# A two-helix minibinder against an actinomycete polyketide cyclase

The target was a polyketide cyclase from Actinomycetes, possibly a single domain of the full protein.

Target sequence: MVKVEVQSVFACTPEAYLEFVMDPERYSEVDDKINDIGWVRRDGDVCQFLFRPSLPGMSLPEPRAVSRMSLTPGERVDVRLAPVARNALNRLVSKFSARFSCVPVDGGIRVTRMISFDFNPVVRWFFEPRVRQALQASVEREHVLAKPLLEQGGQR

Its site had three parts: Arg52 with the loop from Met58 to Arg64; the Val84–Arg86 loop with a helix bearing Ala88, Leu89, Leu92 and Val93; and Val123 with a helix bearing Trp125, Phe126, Phe127 and Arg130. A 76-residue minibinder met this surface with two helices.

Starting binder: NPPGLKREINAFLDRLDEYLQEQMDRVLDKAVEAEEELEENGDEDAEAREARGVAIAVFLFLIAVPTSYIRDLVNQ

Here is the predicted structure of the unmutated complex.
Amino acid sequence: MVKVEVQSVFACTPEAYLEFVMDPERYSEVDDKINDIGWVRRDGDVCQFLFRPSLPGMSLPEPRAVSRMSLTPGERVDVRLAPVARNALNRLVSKFSARFSCVPVDGGIRVTRMISFDFNPVVRWFFEPRVRQALQASVEREHVLAKPLLEQGGQR
Amino acid sequence: NPPGLKREINAFLDRLDEYLQEQMDRVLDKAVEAEEELEENGDEDAEAREARGVAIAVFLFLIAVPTSYIRDLVNQ
């Protein structure tokens, strides 16, 4: 299993952060693992979107996938692959989960971004070390890029 | 490794990766279409077409795995 967790403090509201995450076209500007968004469908606290994943360290052709994000207002966004035929290969490759959570702190929120892959044993043998090495840096970059976008919007 | 040979191998691997990606997308598009038909009609032919699309995508992925290792070997 590869699990990465990164924490940062952002000077913004929980709602601003979580809605930024729930908007795939905006969030993909800071997350290089999400490419070529095809469609986005949001129904209340659930958003699904079609995209081309790019998992750092894999260096393989990757098919398009459908992500499903579930918002718990003020607290977190949980991410998994949608249970549809398009994702059948990706579900055989790994058990994927992710979470974006925040708690209020003095002057803003403390954000925790977790991403986890439990690879099939065959894929694990070939790729897990490379993914483990690259995934931490990718998630740290997300926070570096997201922080100014969210904090600039809160500045007046 | 001679520079001309390395360039030619990498160009071939790039074309192969692009082809495999395009084919995986194509067969999964067909699996999605079949899934929709199965949900709508309960058609056993649609179930088989969905499974076939997924199986071909798995096969293409298995071809892609060694190309990642060949690329690493060539670029050492």
């Amino acid at each position: 299993m590869v699990k990465v967790e990164v924490q940062s403090v952002f000077a913004c509201t929980p709602e601003a952060y979580l809605e930024f995450v729930m908007d795939p076209e905006r969030y993909s500007e800071v997350d290089d693992k999400i490419n070529d968004i095809g469609w986005v469908r949001r129904d209340g606290d659930v958003c699904q979107f079609l995209f081309r994943p790019s998992l750092p360290g894999m260096s393989l052709p990757e098919p398009r996938a459908v992500s499903r994000m579930s918002l718990t207002p003020g607290e977190r966004v949980d991410v998994r692959l949608a249970p549809v035929a398009r994702n059948a290969l990706n579900r055989l490759v790994s058990k994927f989960s992710a979470r974006f959570s925040c708690v209020p702190v003095d002057g803003g929120i403390r954000v925790t971004r977790m991403i986890s892959f439990d690879f099939n044993p065959v894929v694990r043998w070939f790729f897990e070390p490379r993914v483990r090495q690259a995934l931490q840096a990718s998630v740290e970059r997300e926070h570096v890029l997201a922080k100014p976008l969210l904090e600039q919007g809160g500045q007046r | 490794n001679p520079p001309g040979l390395k360039r030619e191998i990498n160009a071939f691997l790039d074309r192969l990766d692009e082809y495999l990606q395009e084919q995986m997308d194509r067969v999964l598009d067909k699996a999605v279409e079949a899934e929709e038909e199965l949900e709508e009609n309960g058609d056993e032919d649609a179930e088989a077409r969905e499974a076939r699309g997924v199986a071909i995508a798995v096969f293409l992925f298995l071809i892609a795995v060694p190309t990642s290792y060949i690329r690493d070997l060539v670029n050492q």

All structures and binding changes described here were computational predictions, not observations. Each variant carried several binder replacements and was compared with the parent, the best design up to that point.

## D17Q + E50D + V54I + Y69F

In helix 1, Asp17 lay against the target's Pro61. In helix 2, Glu50 and Val54 touched the target's Ala85 and Ala88, while Tyr69 rested on target Phe126 and hydrogen-bonded to its backbone. The predicted binding outlook was negative. Gln17 gained a hydrogen bond to the backbone of target Ser59, but Asp50 only grazed Ala85. Phe69 reached target Phe127 yet lacked tyrosine's hydroxyl, whose lost bond may have contributed.

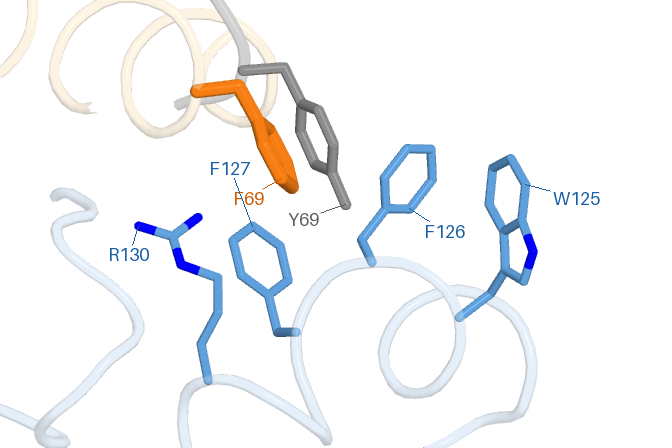
Y69F beside target Trp125, Phe126, Phe127 and Arg130, with the old side chain gray, the new one orange and target residues blue. Throughout, dashed lines are the polar contacts of just the one model drawn; only those that persist from model to model count as bonds in the text.

## D17N + E35G + E50L + Y69D

Positions 17, 50 and 69 changed again, along with Glu35 of helix 1, which hydrogen-bonded to the backbone of target Ala85. Relative to the parent, the modelled association weakened greatly. Asn17 still touched target Pro61, but Gly35 lost contact, and Leu50 and Asp69 hardly reached the target. Glycine also tends to destabilize helices, and aspartate offers little to an aromatic patch.

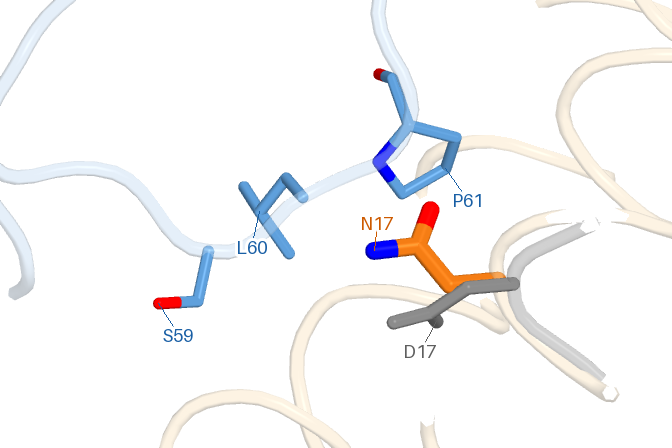
D17N near target Ser59, Leu60 and Pro61.

## D17I + D29Y + Y69Q + D72W

Besides Asp17 and Tyr69, this variant replaced Asp29, salt-bridged to target Arg64 and Arg86, and Asp72, salt-bridged to target Arg130. Introducing these replacements sharply decreased predicted affinity. No reliable binding arrangement emerged, plausibly because neither tyrosine nor tryptophan could supply the negative charge those arginines had paired with.

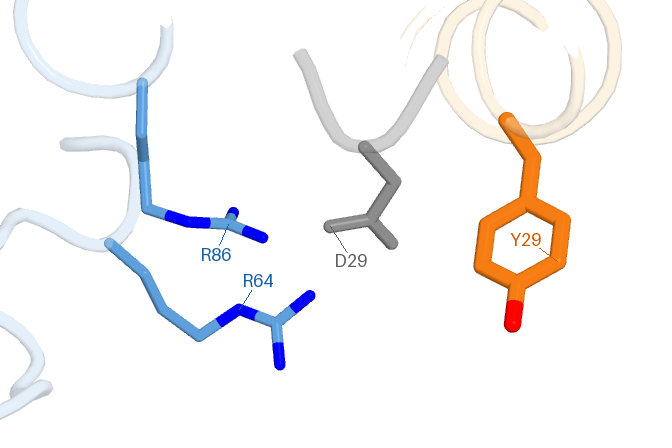
D29Y, overlaid on the parent's pose, with target Arg64 and Arg86.

## F12E + Q21E + L60N + Y69Q

The binder's Phe12 and Leu60 had no steady target contact; Gln21 leaned on target Arg52, and Tyr69 on target Phe126. The computed verdict was strongly detrimental, and the binder's placement became uncertain. Making two hydrophobic residues polar might have disturbed the binder's own packing, although no single cause was isolated.

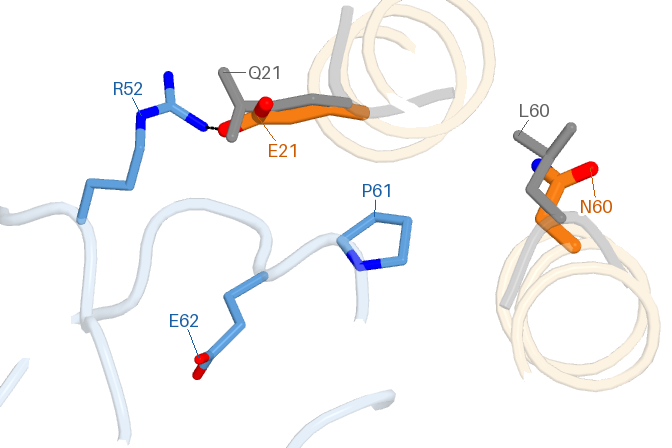
Q21E + L60N, shown with target Arg52, Pro61 and Glu62.

## Q21F + M24L + A64W + D72E

Gln21 touched target Arg52, Met24 covered target Pro61 and Pro63, Ala64 sat against Pro61, and Asp72 paired with target Arg130. In the model, the replacements appeared to compromise binding severely. Glu72 kept its salt bridge and Phe21 spread onto target Pro63 and Arg64, but Leu24 left Pro61. Binder Asp25 lost its bonds to Arg52 and the Arg64 backbone, pairing with target Arg86 instead. The bulky rings may have shifted helix 1 along the loop.

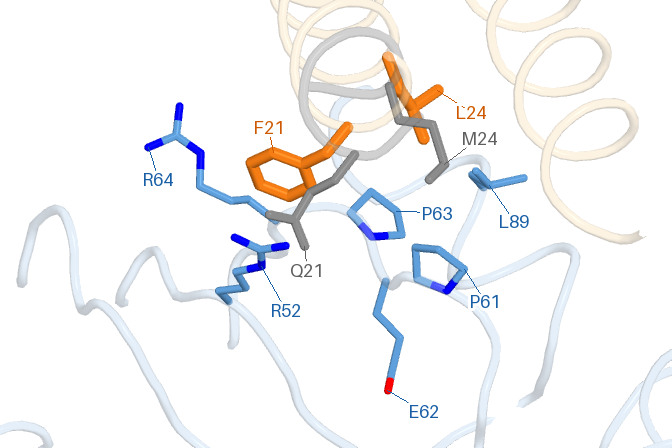
Q21F + M24L among target Arg52, Pro61, Pro63, Arg64 and Leu89.

## D29Y + V32D + A57V + V58F

Asp29 bridged target Arg64 and Arg86, and Val32 lay against Arg86. In helix 2, Ala57 and Val58 brushed target Leu89. The predicted effect was a large reduction in binding. Val57 and Phe58 packed against target Leu89 and Leu92, respectively, and Asp32 bonded to the Arg86 backbone. These gains apparently could not offset losing the salt bridges at position 29 and binder Ser68's hydrogen bond to target Arg130.

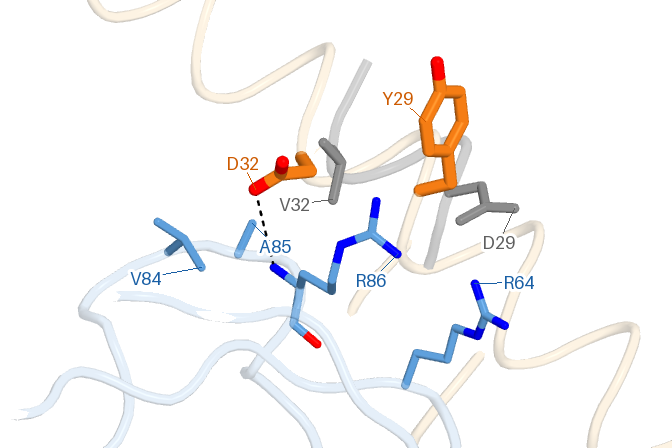
V32D + D29Y beside target Arg64, Ala85 and Arg86.

## E8A + Q21K + A48E + Y69M

Glu8 and Ala48 made no lasting target contact, whereas Gln21 touched target Arg52 and Tyr69 bonded to target Phe126. The predicted outlook was about neutral, and the parent stayed. Lys21 placed a like charge near Arg52, and Met69 packed on Phe126 without a hydrogen bond. The contacts did not explain why these apparent costs were tolerated.

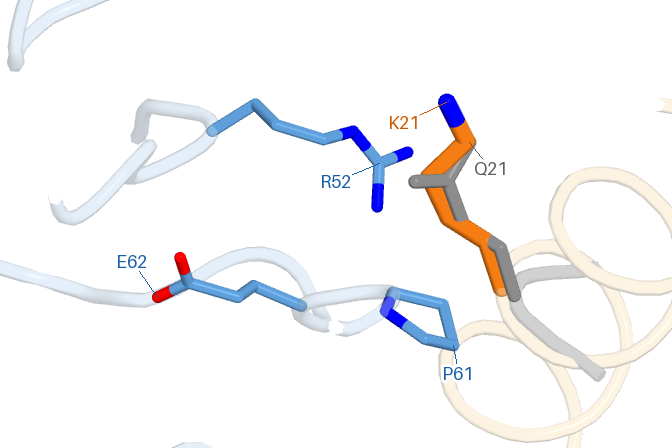
Q21K near target Arg52, Pro61 and Glu62.

## Q21R + A31S + F61R + D72E

Phe61 of helix 2 nestled among target Leu60, Leu89, Val93 and Val123. Ala31 skimmed target Ala85, while Gln21 and Asp72 met target Arg52 and Arg130. The modelled association was much weaker than the parent's, with no dependable pose. Burying a charged arginine in Phe61's hydrophobic pocket was the likeliest difficulty.

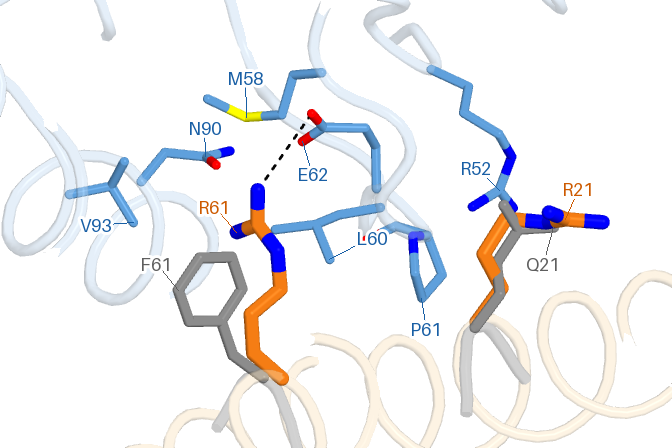
F61R + Q21R with target Arg52, Leu60, Pro61 and Val93.

## L28V + F61L + A64S + Y69V

Leu28 of helix 1 rested on target Pro63, Phe61 filled the pocket, Ala64 touched target Pro61, and Tyr69 met target Phe126. These replacements greatly lowered predicted affinity. Val28 and Ser64 kept their partners, but Leu61 no longer reached target Val93 or Val123. Binder residues 25, 35 and 69 also lost hydrogen bonds to the target's backbone, suggesting a looser fit overall.

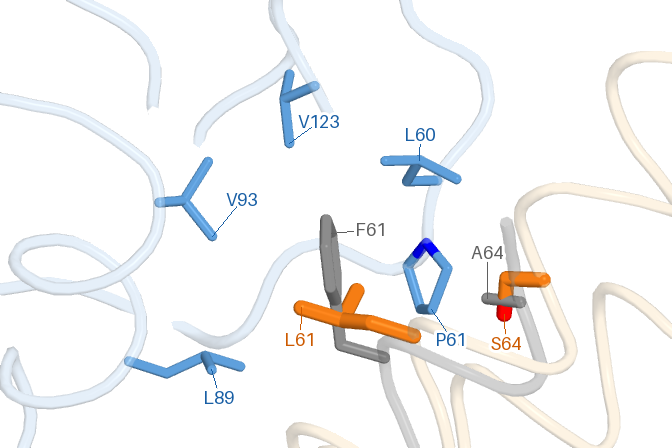
F61L + A64S among target Leu60, Pro61, Leu89, Val93 and Val123.

## D17N + V32L + E35H + F61A

Asp17, Val32 and Glu35 lined helix 1, touching target Pro61, Arg86 and Ala85, while Phe61 occupied the pocket. The variant was computed to be highly detrimental and could not be placed with confidence. Alanine's methyl group probably left most of the pocket empty.

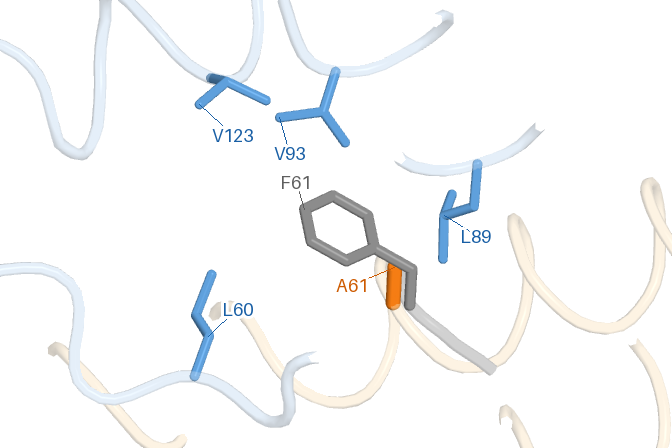
F61A facing target Leu60, Leu89, Val93 and Val123.

## E8A + V65I + T67V + S68Q

Glu8 and Thr67 had no steady target partner. In helix 2, Val65 touched target Phe126 and Phe127, and Ser68 touched target Leu60 and Phe127 while bonding to Arg130. The replacements appeared to boost predicted binding, and all four were carried forward in a new parent.

Ile65 extended to target Val123 and Trp125. Gln68 hydrogen-bonded to the target's Ser59 side chain and to the backbone of Ser59 and Leu60. Binder Phe61 traded Val123 for Phe127, and Tyr69 drew back from Phe126. The longer side chains at 65 and 68 plausibly drove the gain, one covering more nonpolar surface and the other satisfying the loop's polar groups.

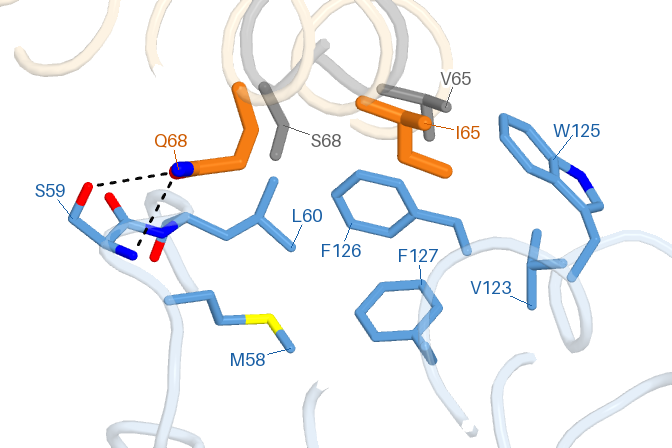
S68Q + V65I with target Ser59, Leu60, Val123, Trp125, Phe126 and Phe127.

## Q21K + L28Q + E50W + R71Q

Gln21, Leu28 and Glu50 contacted target Arg52, Pro63 and Ala85, and Arg71 grazed target Ser59. The model predicted a steep fall in binding and gave no trustworthy pose. Lys21 had been tolerated earlier, so suspicion fell more on polar Gln28 against a proline ring, or on bulky Trp50.

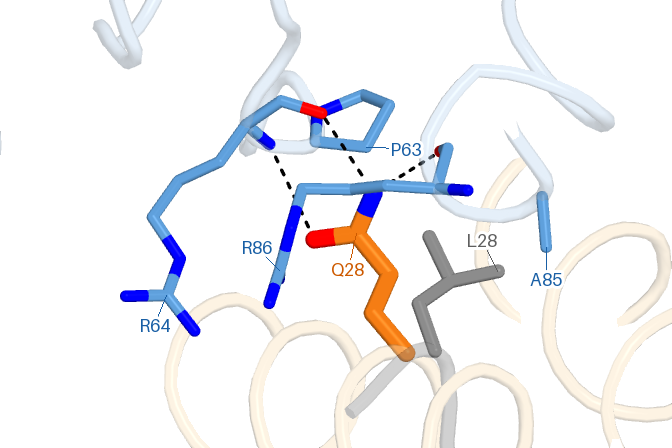
L28Q near target Pro63, Arg64, Ala85 and Arg86.

## D25I + D29Q + V58M + Q68L

Asp25 and Asp29 between them paired with target Arg52, Arg64 and Arg86. Val58 brushed target Leu89 and Leu92, and Gln68 bonded to the target's Ser59–Leu60 stretch. The predicted outlook was strongly negative, with the binding arrangement unresolved. Removing both carboxylates and the glutamine amide probably stripped polar anchors from both helices.

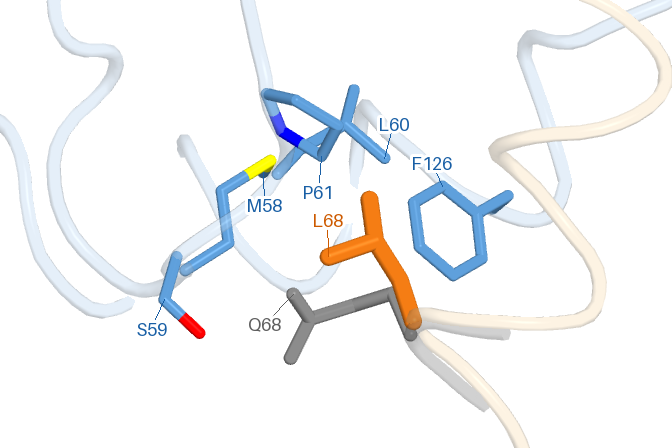
Q68L, overlaid on the parent's pose, with target Ser59, Leu60 and Phe126.

## L20W + L28F + V54S + F61V

Leu20 skimmed target Pro61, Leu28 and Val54 met target Pro63 and Ala88, and Phe61 held the pocket. Against the parent, the modelled association weakened drastically, leaving no credible pose. Larger rings may have crowded the prolines while smaller residues left gaps beneath helix 2.

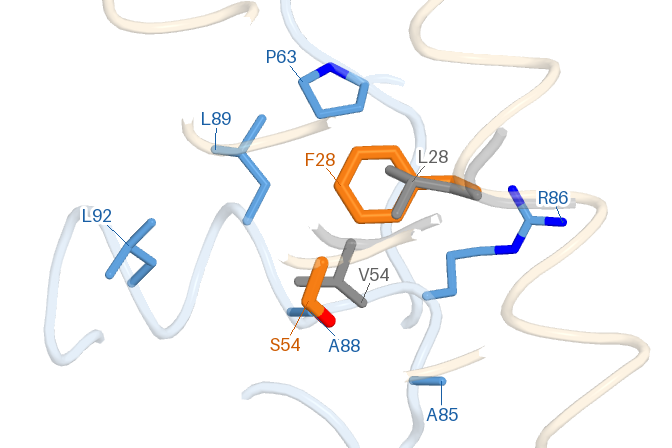
L28F + V54S beside target Pro63, Ala88, Leu89 and Leu92.

## D17K + E35D + E50A + F61L

Asp17 touched target Pro61, Glu35 and Glu50 flanked target Ala85, and Phe61 contacted target Leu60, Leu89, Val93 and Phe127. Introducing these replacements decreased predicted affinity. Lys17 stayed on Pro61, but Asp35 lost the backbone hydrogen bond, Ala50 lost contact, and Leu61 missed Phe127. The shorter side chains apparently lacked the necessary reach.

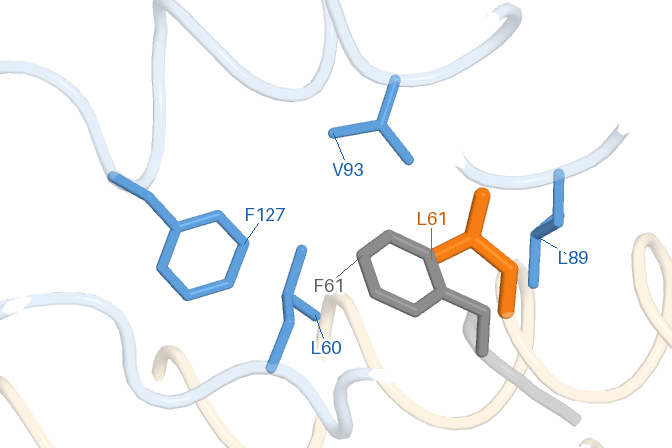
F61L among target Leu60, Leu89, Val93 and Phe127.

## L20W + Q21E + I65L + R71H

Leu20 and Arg71 lightly touched target Pro61 and Ser59, Gln21 met target Arg52, and Ile65 spanned target Val123 and the aromatic patch. The computed verdict was severely detrimental, and the pose was uncertain. Both variants containing Trp20 fared this way, hinting at crowding, although leucine's different branching at 65 could also have mattered.

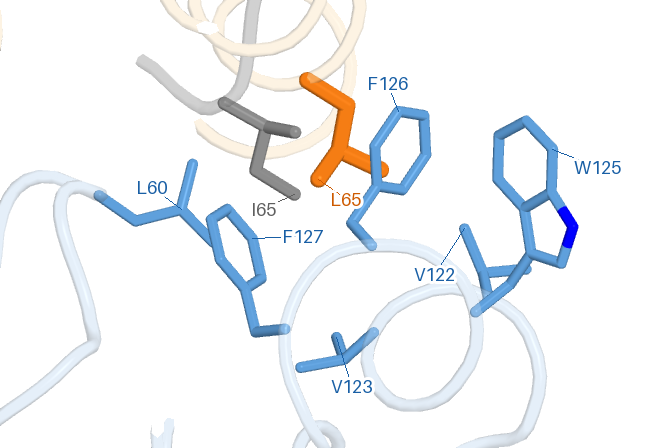
I65L facing target Val123, Trp125, Phe126 and Phe127.

## L20M + D25E + E35W + A64F

Leu20 and Ala64 bordered target Pro61. Asp25 bridged target Arg52 and Arg64, and Glu35 bonded to target Ala85. Predicted binding appeared badly compromised, and no convincing complex formed in the model. Like the earlier tryptophan, phenylalanine may have been too large for position 64, while Trp35 removed a hydrogen-bonding carboxylate.

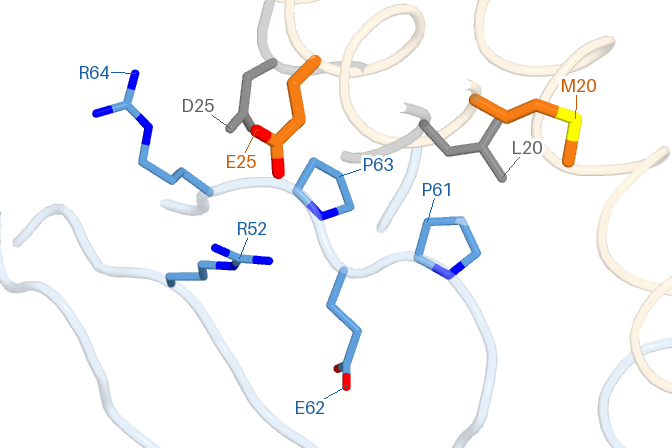
D25E + L20M near target Arg52, Pro61, Pro63 and Arg64.

## Q21E + E50L + P66E + Y69M

Gln21 lay against target Arg52 and Glu50 against target Ala85. Pro66 had no steady target contact, and Tyr69 now only grazed target Phe126 and Arg130. The replacements were predicted to boost binding, and all four passed into the new parent.

Glu21 formed a salt bridge with Arg52, and Met69 packed on target Trp125 and Phe126, although binder Ile65 withdrew from Val123 and Trp125. Leu50 hardly touched Ala85. Glu66 made no contact, but removing a proline may have steadied helix 2. Glu21, Leu50 and Met69 had each appeared in variants that brought no gain, so any benefit probably depended on context.

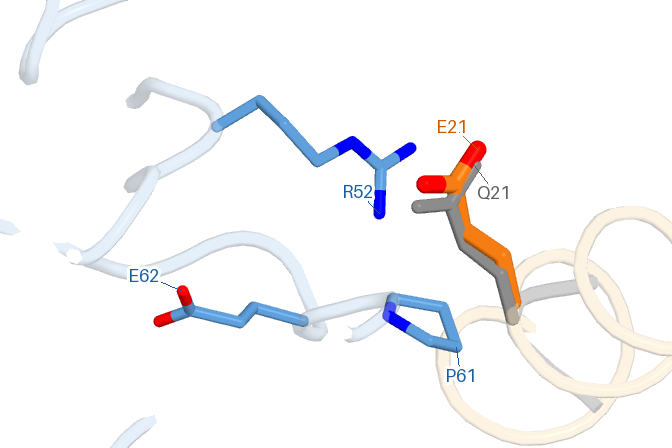
Q21E with target Arg52, Pro61 and Glu62.

## D17E + E21Y + V32I + Q68K

Asp17 and Val32 touched target Pro61 and Arg86, Glu21 paired with target Arg52, and Gln68 bonded to the backbone of target Ser59 and Leu60. The predicted outlook was very poor, with no reliable placement. Tyr21 could not form the salt bridge, and Lys68 may have been repelled by target Arg130.

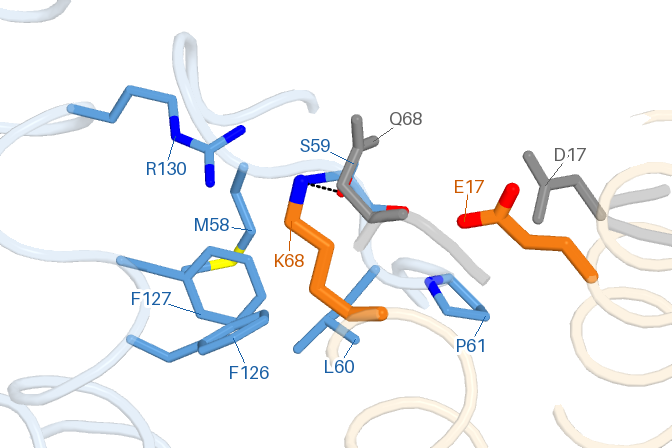
Q68K + D17E near target Ser59, Leu60, Pro61 and Arg130.

## The best design

The best design carried E8A + Q21E + E50L + V65I + P66E + T67V + S68Q + Y69M. It was predicted to bind better than the starting binder, with a confidently modelled interface.

Final binder: NPPGLKRAINAFLDRLDEYLEEQMDRVLDKAVEAEEELEENGDEDAEARLARGVAIAVFLFLIAIEVQMIRDLVNQ

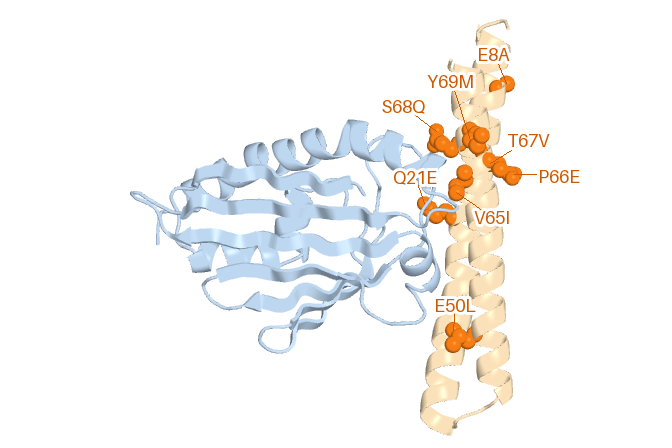
The final complex, with the target pale blue, the binder pale orange and side chains that differ from the start as orange spheres.

## What the target wants from a binder

The predictions favored a hydrophobic center edged with acidic residues, although no replacement was tested alone. At the center, binder Phe61 fitted among target Leu60, Leu89, Val93 and Phe127, and every variant replacing it fared worse. Binder Met24, Leu28 and the small Ala64 covered the target's prolines, Val54 and Val58 met its Ala88 and Leu89, and Ile65 and Met69 suited its aromatic patch.

Around the edge, the model favored carboxylates at binder positions 21, 25, 29 and 72, opposite target Arg52, Arg64, Arg86 and Arg130. It also favored polar side chains long enough to reach the target's backbone: Glu35 for Ala85, and Gln68 for Ser59 and Leu60.

The changes to avoid, on these predictions, were shrinking or charging binder position 61, removing the acids at 25 and 29, and placing bulky aromatic rings at 20, 21 or 64 against the target's proline-containing loop.